User: What surface does this minibinder cover on its target, a bacterial TfoX N-terminal domain-containing protein?

Target sequence: MAYNELLANRVREALIDFPDVEEKKMFKGITFMVDGKMCVSVSGDELMCRVDPMLTDEILERNGCRAMIHSGKIMKGFVYVDQSVLKNTAEFDYFINLCKAYNKVAKAAKSKKKA

Starting binder: SNPNLSPAEREAQEERLAQIFINAVPDGFSAKEIVRLLRADDASEAQIEKQFRDLAKNQPGGEKWLREYLQ

The predicted pose of the binder on its target:
Amino acid sequence: MAYNELLANRVREALIDFPDVEEKKMFKGITFMVDGKMCVSVSGDELMCRVDPMLTDEILERNGCRAMIHSGKIMKGFVYVDQSVLKNTAEFDYFINLCKAYNKVAKAAKSKKKA
Amino acid sequence: SNPNLSPAEREAQEERLAQIFINAVPDGFSAKEIVRLLRADDASEAQIEKQFRDLAKNQPGGEKWLREYLQ
């Protein structure tokens, strides 16, 4: 199985207050799209979180957090959070809230292109 | 790649191009739109192709974007 369905259900429930959440298979897992943008993905037993790029280096110092690597480079704004961290409800909520907060900012940048 | 860049400048450019690319993919930009974004940031054609091939190599489902690019 490419991703943990129980973790995906936890994410789905955590996003219940967002309208029009779309789920797409992407990045070897399932991606939760909010307002046409990736908010968070479940890959295996991990979350791939899309967060404020300025928080990336700080988050990567934490146990159970690792970088997304593309073209041999660390991708700012993308972090993987291990299941061992996510079993702590407060940690799960923390990361989900970072994803939700960033998604609202990314929406503002994208809506300027529609004008 | 631009042959006039120092090694450090080239690495910084390649990191910037990769970041532009990976930000656009999950937001649903088409391959054509991504090509335009990278060209606007002075990417060479070889650098653009590398981005699509790196995605296809390292991310399941990434081959979809490479096929669109090659069409």

Expert: It covers a patch of strands and loops. The binder's first helix lies across the target's Met38, Met68, His70, Met75 and Phe78, with Arg50 and Lys73 offering salt bridges at the edges. Its third helix meets the target's His70 and Ser71, and the following loop reaches the target's Phe27 and Lys28. All structures and outcomes here come from modelling, and none has been checked by experiment.

User: What does p.Ile22Gln do in the binder's first helix?

Expert: Predicted affinity is higher than for the starting design. Ile22 rests against the target's Met68, His70, Met75 and Phe78, and glutamine keeps these contacts except the one with His70. The contacts do not explain why a polar side chain does better here. This mutant becomes the best design so far.

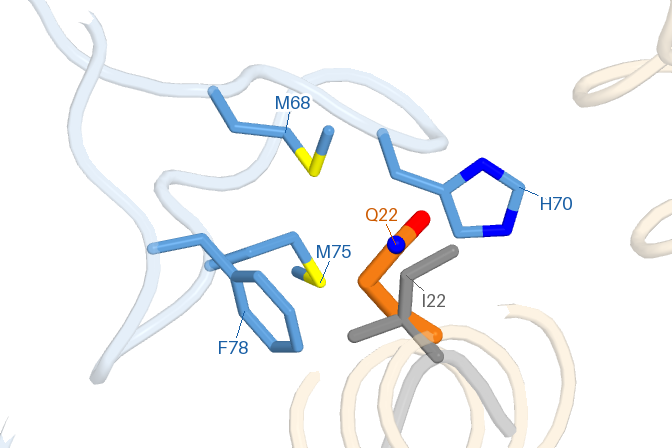
The p.Ile22Gln substitution beside target Met68, His70, Met75 and Phe78, with the old side chain gray, the new one orange and target residues blue. In every panel, a dashed line is a polar contact in that particular model; the description keeps to bonds found in a majority of the models.

User: And adding p.Gln51Leu in the third helix?

Expert: The mutant is expected to be a much weaker binder. Gln51 hydrogen-bonds to the target's His70 and Ser71, which a leucine side chain cannot do. That loss is a plausible cause, although the mutant has no reliable modelled placement from which to read new contacts. Gln51 stays.

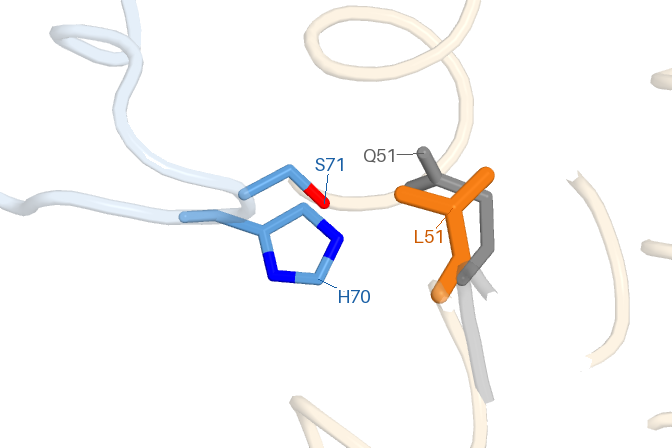
The p.Gln51Leu substitution, overlaid on the earlier design's pose, near target His70 and Ser71.

User: How does p.Phe21Met fare?

Expert: Predicted affinity is far lower. In the first helix, Phe21 lies against the target's His70. Methionine is also hydrophobic, but it is flexible and lacks a flat aromatic face, which may be what the histidine ring needs. The mutant's binding geometry is uncertain, and Phe21 is kept.

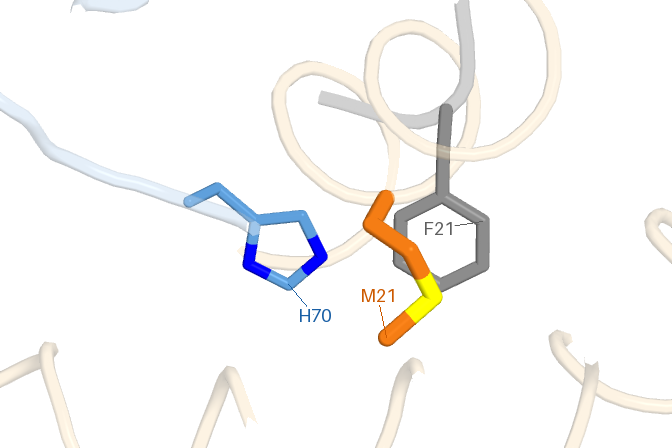
The p.Phe21Met substitution next to target His70.

User: What about p.Ala18Leu + p.Lys50Arg?

Expert: Together they give a much weaker predicted binder. Ala18, in the first helix, sits against the target's Met75, while Lys50, in the third, only grazes the target's Ser71. Leucine could crowd the space that alanine fills, but the complex cannot be modelled with confidence and neither substitution is examined alone. Neither is carried forward.

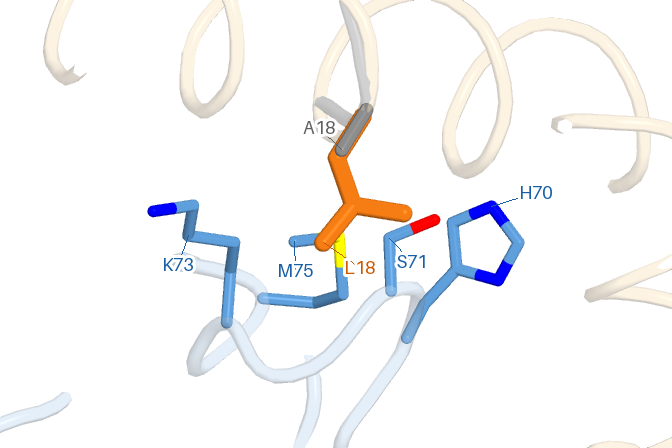
The p.Ala18Leu substitution, overlaid on the earlier design's pose, with target His70, Ser71, Lys73 and Met75.

User: What happens with p.Asp54Tyr?

Expert: Predicted affinity is much lower than for the best design so far. Asp54, in the third helix, nestles against the target's Ser71 and hydrogen-bonds to it. A bulky tyrosine probably cannot reproduce that short polar contact, though no dependable pose emerges to show this. Asp54 remains.

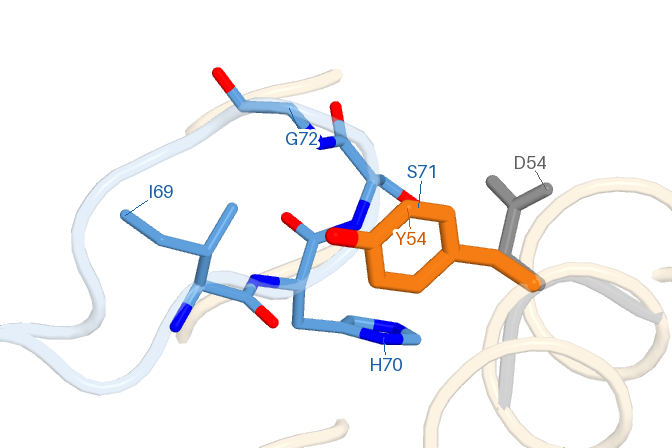
The p.Asp54Tyr substitution, overlaid on the earlier design's pose, beside target Ile69, His70, Ser71 and Gly72.

User: How about p.Gln22Ile + p.Pro26Phe, both in the first helix?

Expert: This mutant is expected to be a stronger binder. Restoring Ile22 recovers its contact with the target's His70. Pro26 touches the target's Met38 and Phe78, whereas phenylalanine keeps those and also reaches the target's Met26, Phe27, Met48 and Met68. Flexible methionines can mould around an aromatic ring, so the fit makes chemical sense.

Unlike proline, phenylalanine also has a backbone NH to donate, and the binder's Phe26 forms a backbone-to-backbone hydrogen bond with the target's Met38. Elsewhere, the binder's Asp27 loses its hydrogen bond to that same backbone, and the binder's Trp65 gains contact with the target's Met26. This is now the best design so far, and it differs from the start only at position 26.

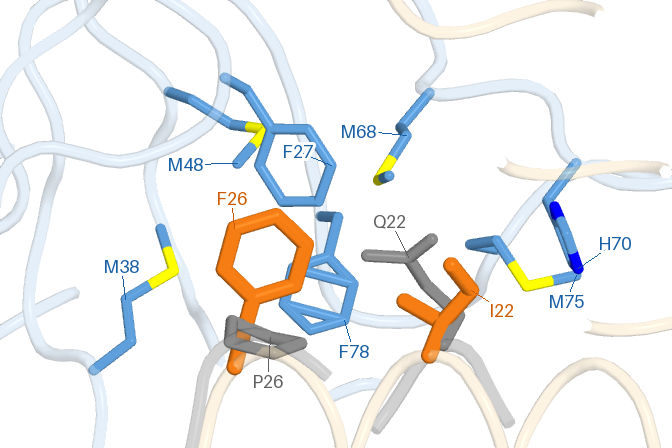
The p.Gln22Ile + p.Pro26Phe substitutions among target Phe27, Met38, Met48, Met68, His70, Met75 and Phe78.

User: What does p.Gly62Gln do in the fourth helix?

Expert: It lowers predicted affinity. Gly62 only brushes the target's Phe27, and glutamine makes fuller contact with it. However, the binder's Trp65 loses its contacts with the target's Met26 and Phe27. The added side chain may be displacing a more useful hydrophobic partner, so Gly62 is retained.

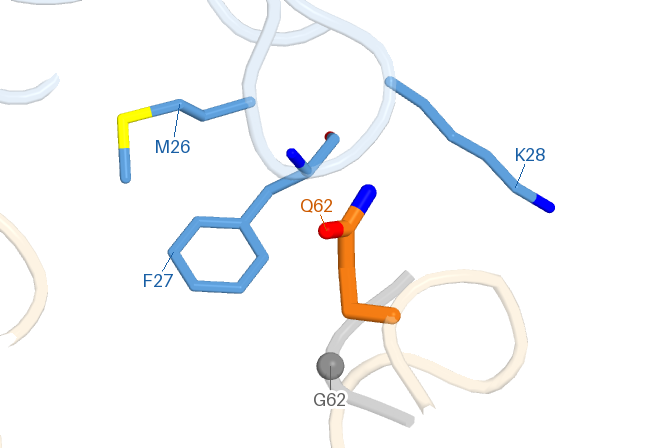
The p.Gly62Gln substitution near target Met26, Phe27 and Lys28.

User: And p.Val25Ala, back in the first helix?

Expert: Predicted affinity is essentially unchanged. Val25 leans on the target's Phe27, while the smaller alanine only skims the target's Met26 and Phe27. The binder's Phe26 loses contact with the target's Met26, but the binder's Asp27 regains its hydrogen bond to the backbone of target Met38. These shifts may offset one another, and the design keeps Val25.

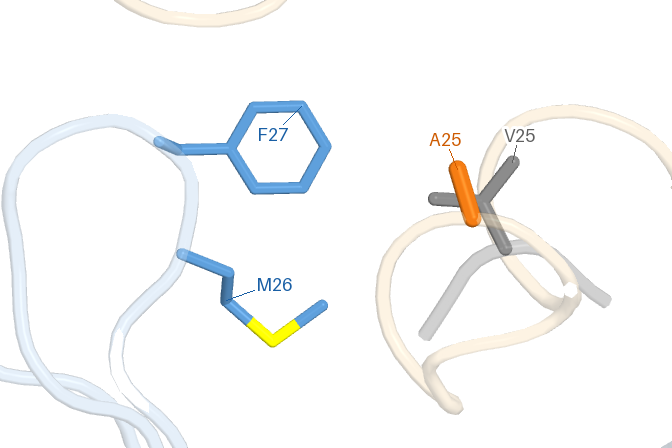
The p.Val25Ala substitution beside target Met26 and Phe27.

User: What is the effect of p.Glu49Asp?

Expert: The mutant is expected to bind about as well as the best design so far. Neither side chain at this third-helix position makes lasting contact with the target. Shortening it while keeping its charge seems to matter little, and Glu49 is left in place.

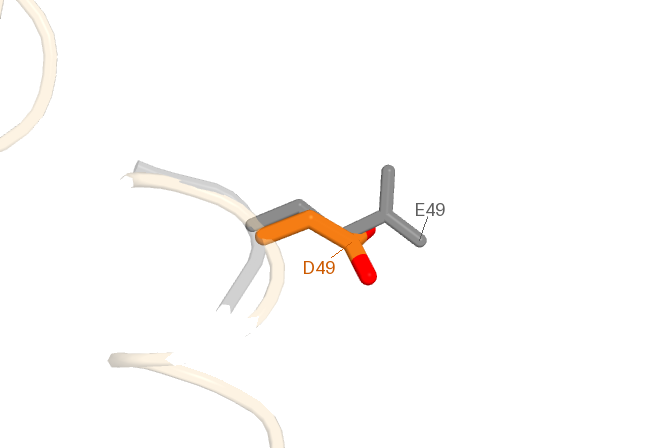
The p.Glu49Asp substitution, with no target residue close enough to be drawn.

User: How does p.Phe21Lys compare?

Expert: It is expected to be a far weaker binder. Like phenylalanine, lysine lies against the target's His70, and it even adds a hydrogen bond to it. The surrounding contacts rearrange, though. The binder's Asn58 gains a hydrogen bond to target Ser71, and its Gln59 touches and hydrogen-bonds to target His70. Meanwhile, the binder's Gln51 loses its bond to His70, its Asp54 no longer presses against Ser71, and its Leu55 leaves target Phe27.

Taken with the methionine result, this suggests that the aromatic ring helps organize this region in a way new hydrogen bonds do not replace. Phe21 stays.

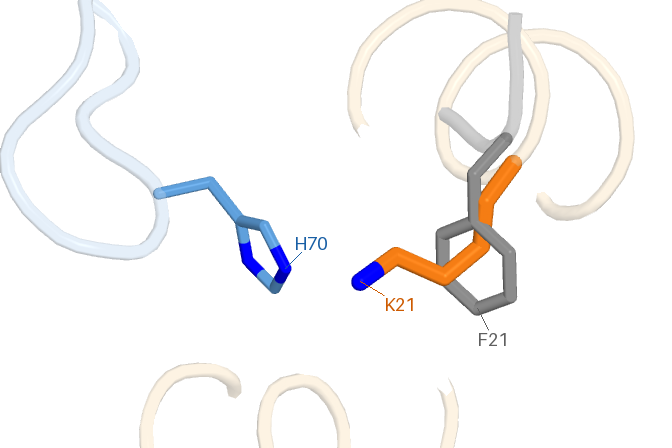
The p.Phe21Lys substitution next to target His70.

User: What about p.Gln19Glu in the first helix?

Expert: Predicted affinity is lower. Gln19 contacts the target's Met75 and Lys76 and hydrogen-bonds to the Lys76 backbone, whereas glutamate retains only a faint touch on Met75. Glutamate has a similar shape but lacks the amide NH2, so it could not donate to a backbone carbonyl, which may explain the loss. A hydrogen bond gained between the binder's Asn23 and the target's Arg50 apparently does not compensate. Gln19 is kept.

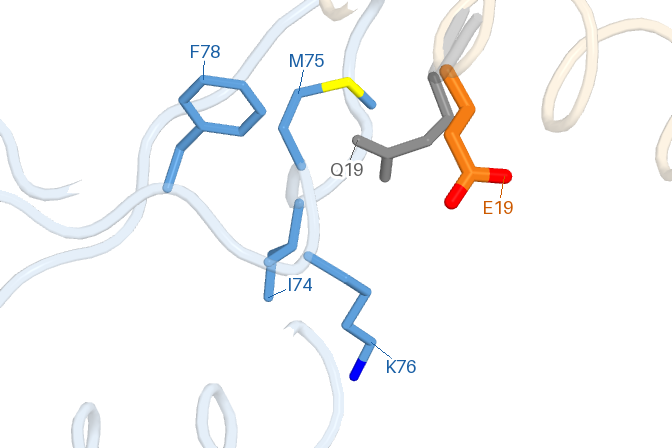
The p.Gln19Glu substitution with target Ile74, Met75, Lys76 and Phe78.

User: What comes of p.Glu14Tyr + p.Leu55Phe?

Expert: The pair makes a weaker predicted binder. Position 14, in the first helix, has no persistent target contact before or after. In the third helix, Phe55 touches the target's Phe27 and His70 just as Leu55 does, while the binder's Phe26 loses contact with the target's Met26. The larger ring might nudge its neighbours, but the effects of the two substitutions cannot be separated. Both are dropped.

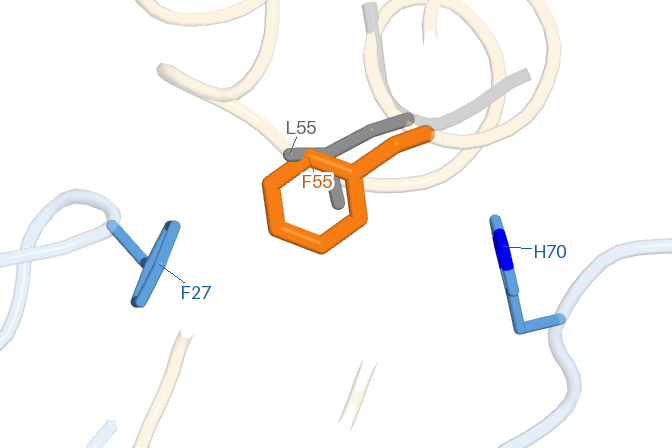
The p.Leu55Phe substitution beside target Phe27 and His70.

User: And the binder's p.Phe26Tyr?

Expert: There is no clear change in predicted affinity. Tyrosine contacts the same target residues, Met26, Phe27, Met38, Met48, Met68 and Phe78, and preserves the backbone hydrogen bond with Met38. The ring seems to be what counts, with the hydroxyl tolerated but adding nothing evident. The design continues with Phe26.

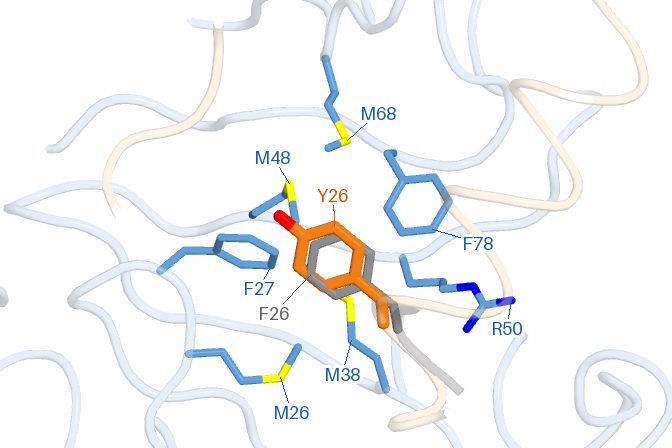
The p.Phe26Tyr substitution among target Met26, Phe27, Met38, Met48, Arg50, Met68 and Phe78.

User: How does p.Asn23Trp turn out?

Expert: Predicted affinity falls sharply. Asn23, in the first helix, makes only glancing contact with the target's Arg50 and Phe78, but light contact need not mean spare room. Tryptophan may simply be too large, although the mutant's placement is too uncertain to confirm a clash. Asn23 remains.

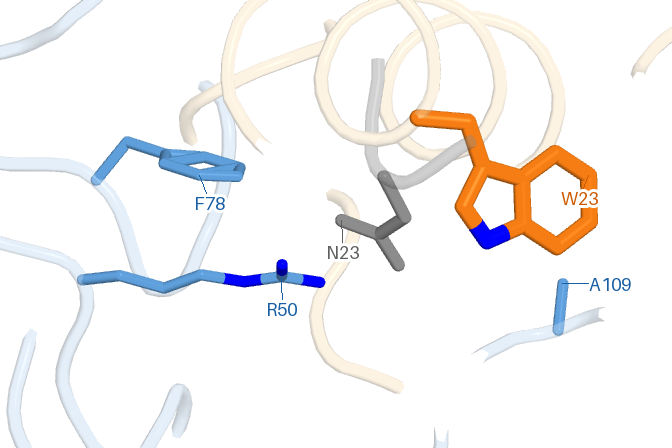
The p.Asn23Trp substitution, overlaid on the earlier design's pose, near target Arg50, Phe78 and Ala109.

User: What does p.Phe21Ala + p.Ile22Leu do?

Expert: A much weaker binder is expected. Leu22 keeps isoleucine's contacts with the target's Met68, His70, Met75 and Phe78, but Ala21 hardly reaches His70. The binder's Leu55 also loses contact with target Phe27, and its Trp65 with target Met26. Removing the ring is the likelier cause, given the other results at position 21, though leucine may contribute. Neither substitution is adopted.

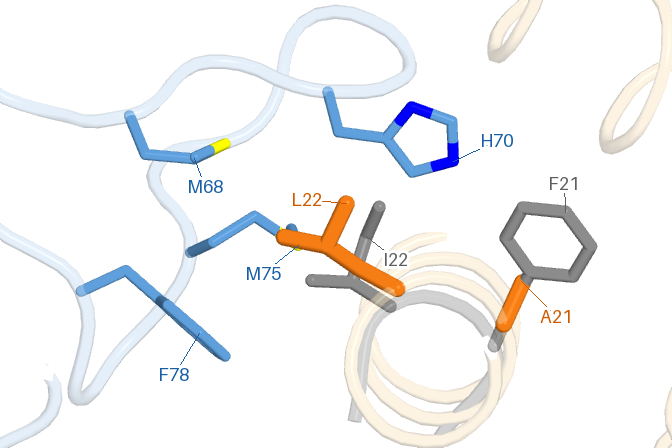
The p.Phe21Ala + p.Ile22Leu substitutions with target Met68, His70, Met75 and Phe78.

User: And p.Ala18Asn?

Expert: Predicted affinity is lower than for the best design so far. Asparagine keeps alanine's contact with the target's Met75 and adds one with His70. The binder's Glu15 trades packing against target Lys73 for a salt bridge, and its Asp27 regains the bond to the backbone of target Met38. However, the binder's Gln19 no longer rests against target Lys76, and its Phe26 loses target Met26. A larger side chain may shift the helix, which would also fit the mutant containing Leu18. Ala18 stays.

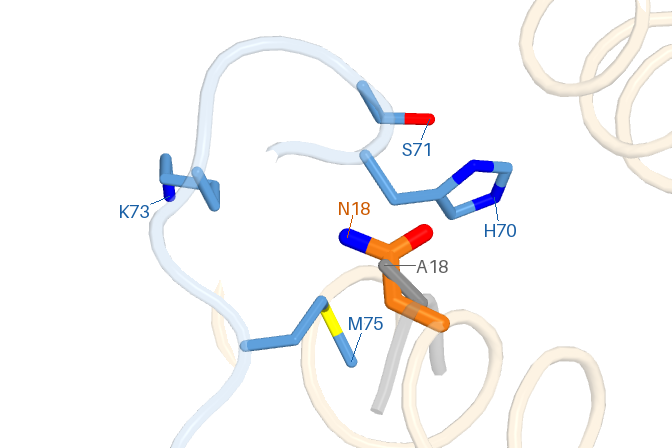
The p.Ala18Asn substitution near target His70, Ser71, Lys73 and Met75.

User: Which design is best overall?

Expert: It is the one produced by p.Gln22Ile + p.Pro26Phe: SNPNLSPAEREAQEERLAQIFINAVFDGFSAKEIVRLLRADDASEAQIEKQFRDLAKNQPGGEKWLREYLQ

Its interface is modelled with confidence, and its predicted affinity is far higher than the starting design's. Since position 22 is back to isoleucine, that net gain belongs to p.Pro26Phe.

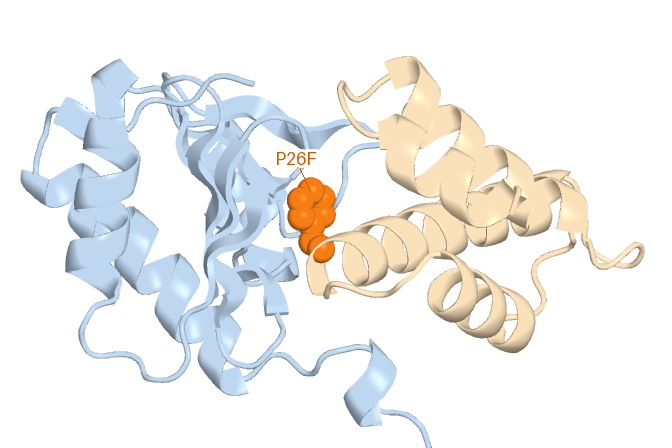
The whole final complex, with the target pale blue, the binder pale orange and the side chain that differs from the start shown as orange spheres.

User: So what does this target want from a binder?

Expert: The predictions favor an aromatic ring at binder position 26, phenylalanine or tyrosine, set among the target's methionines with a backbone hydrogen bond to Met38. They also favor the binder's Phe21 against target His70, and an undisturbed Trp65 against target Met26 and Phe27. Binder position 22 accepts isoleucine or glutamine, though glutamine's advantage is seen only alongside Pro26.

Around this core, they favor specific polar partners on the binder: Gln19 for the backbone of target Lys76, Gln51 for target His70 and Asp54 for target Ser71. Binder positions 25 and 49 tolerate the smaller side chains tried. The changes to avoid are removing the ring at 21, replacing those polar partners, and adding bulk at 18, 23 or 62, since a new contact can come at the cost of better ones nearby.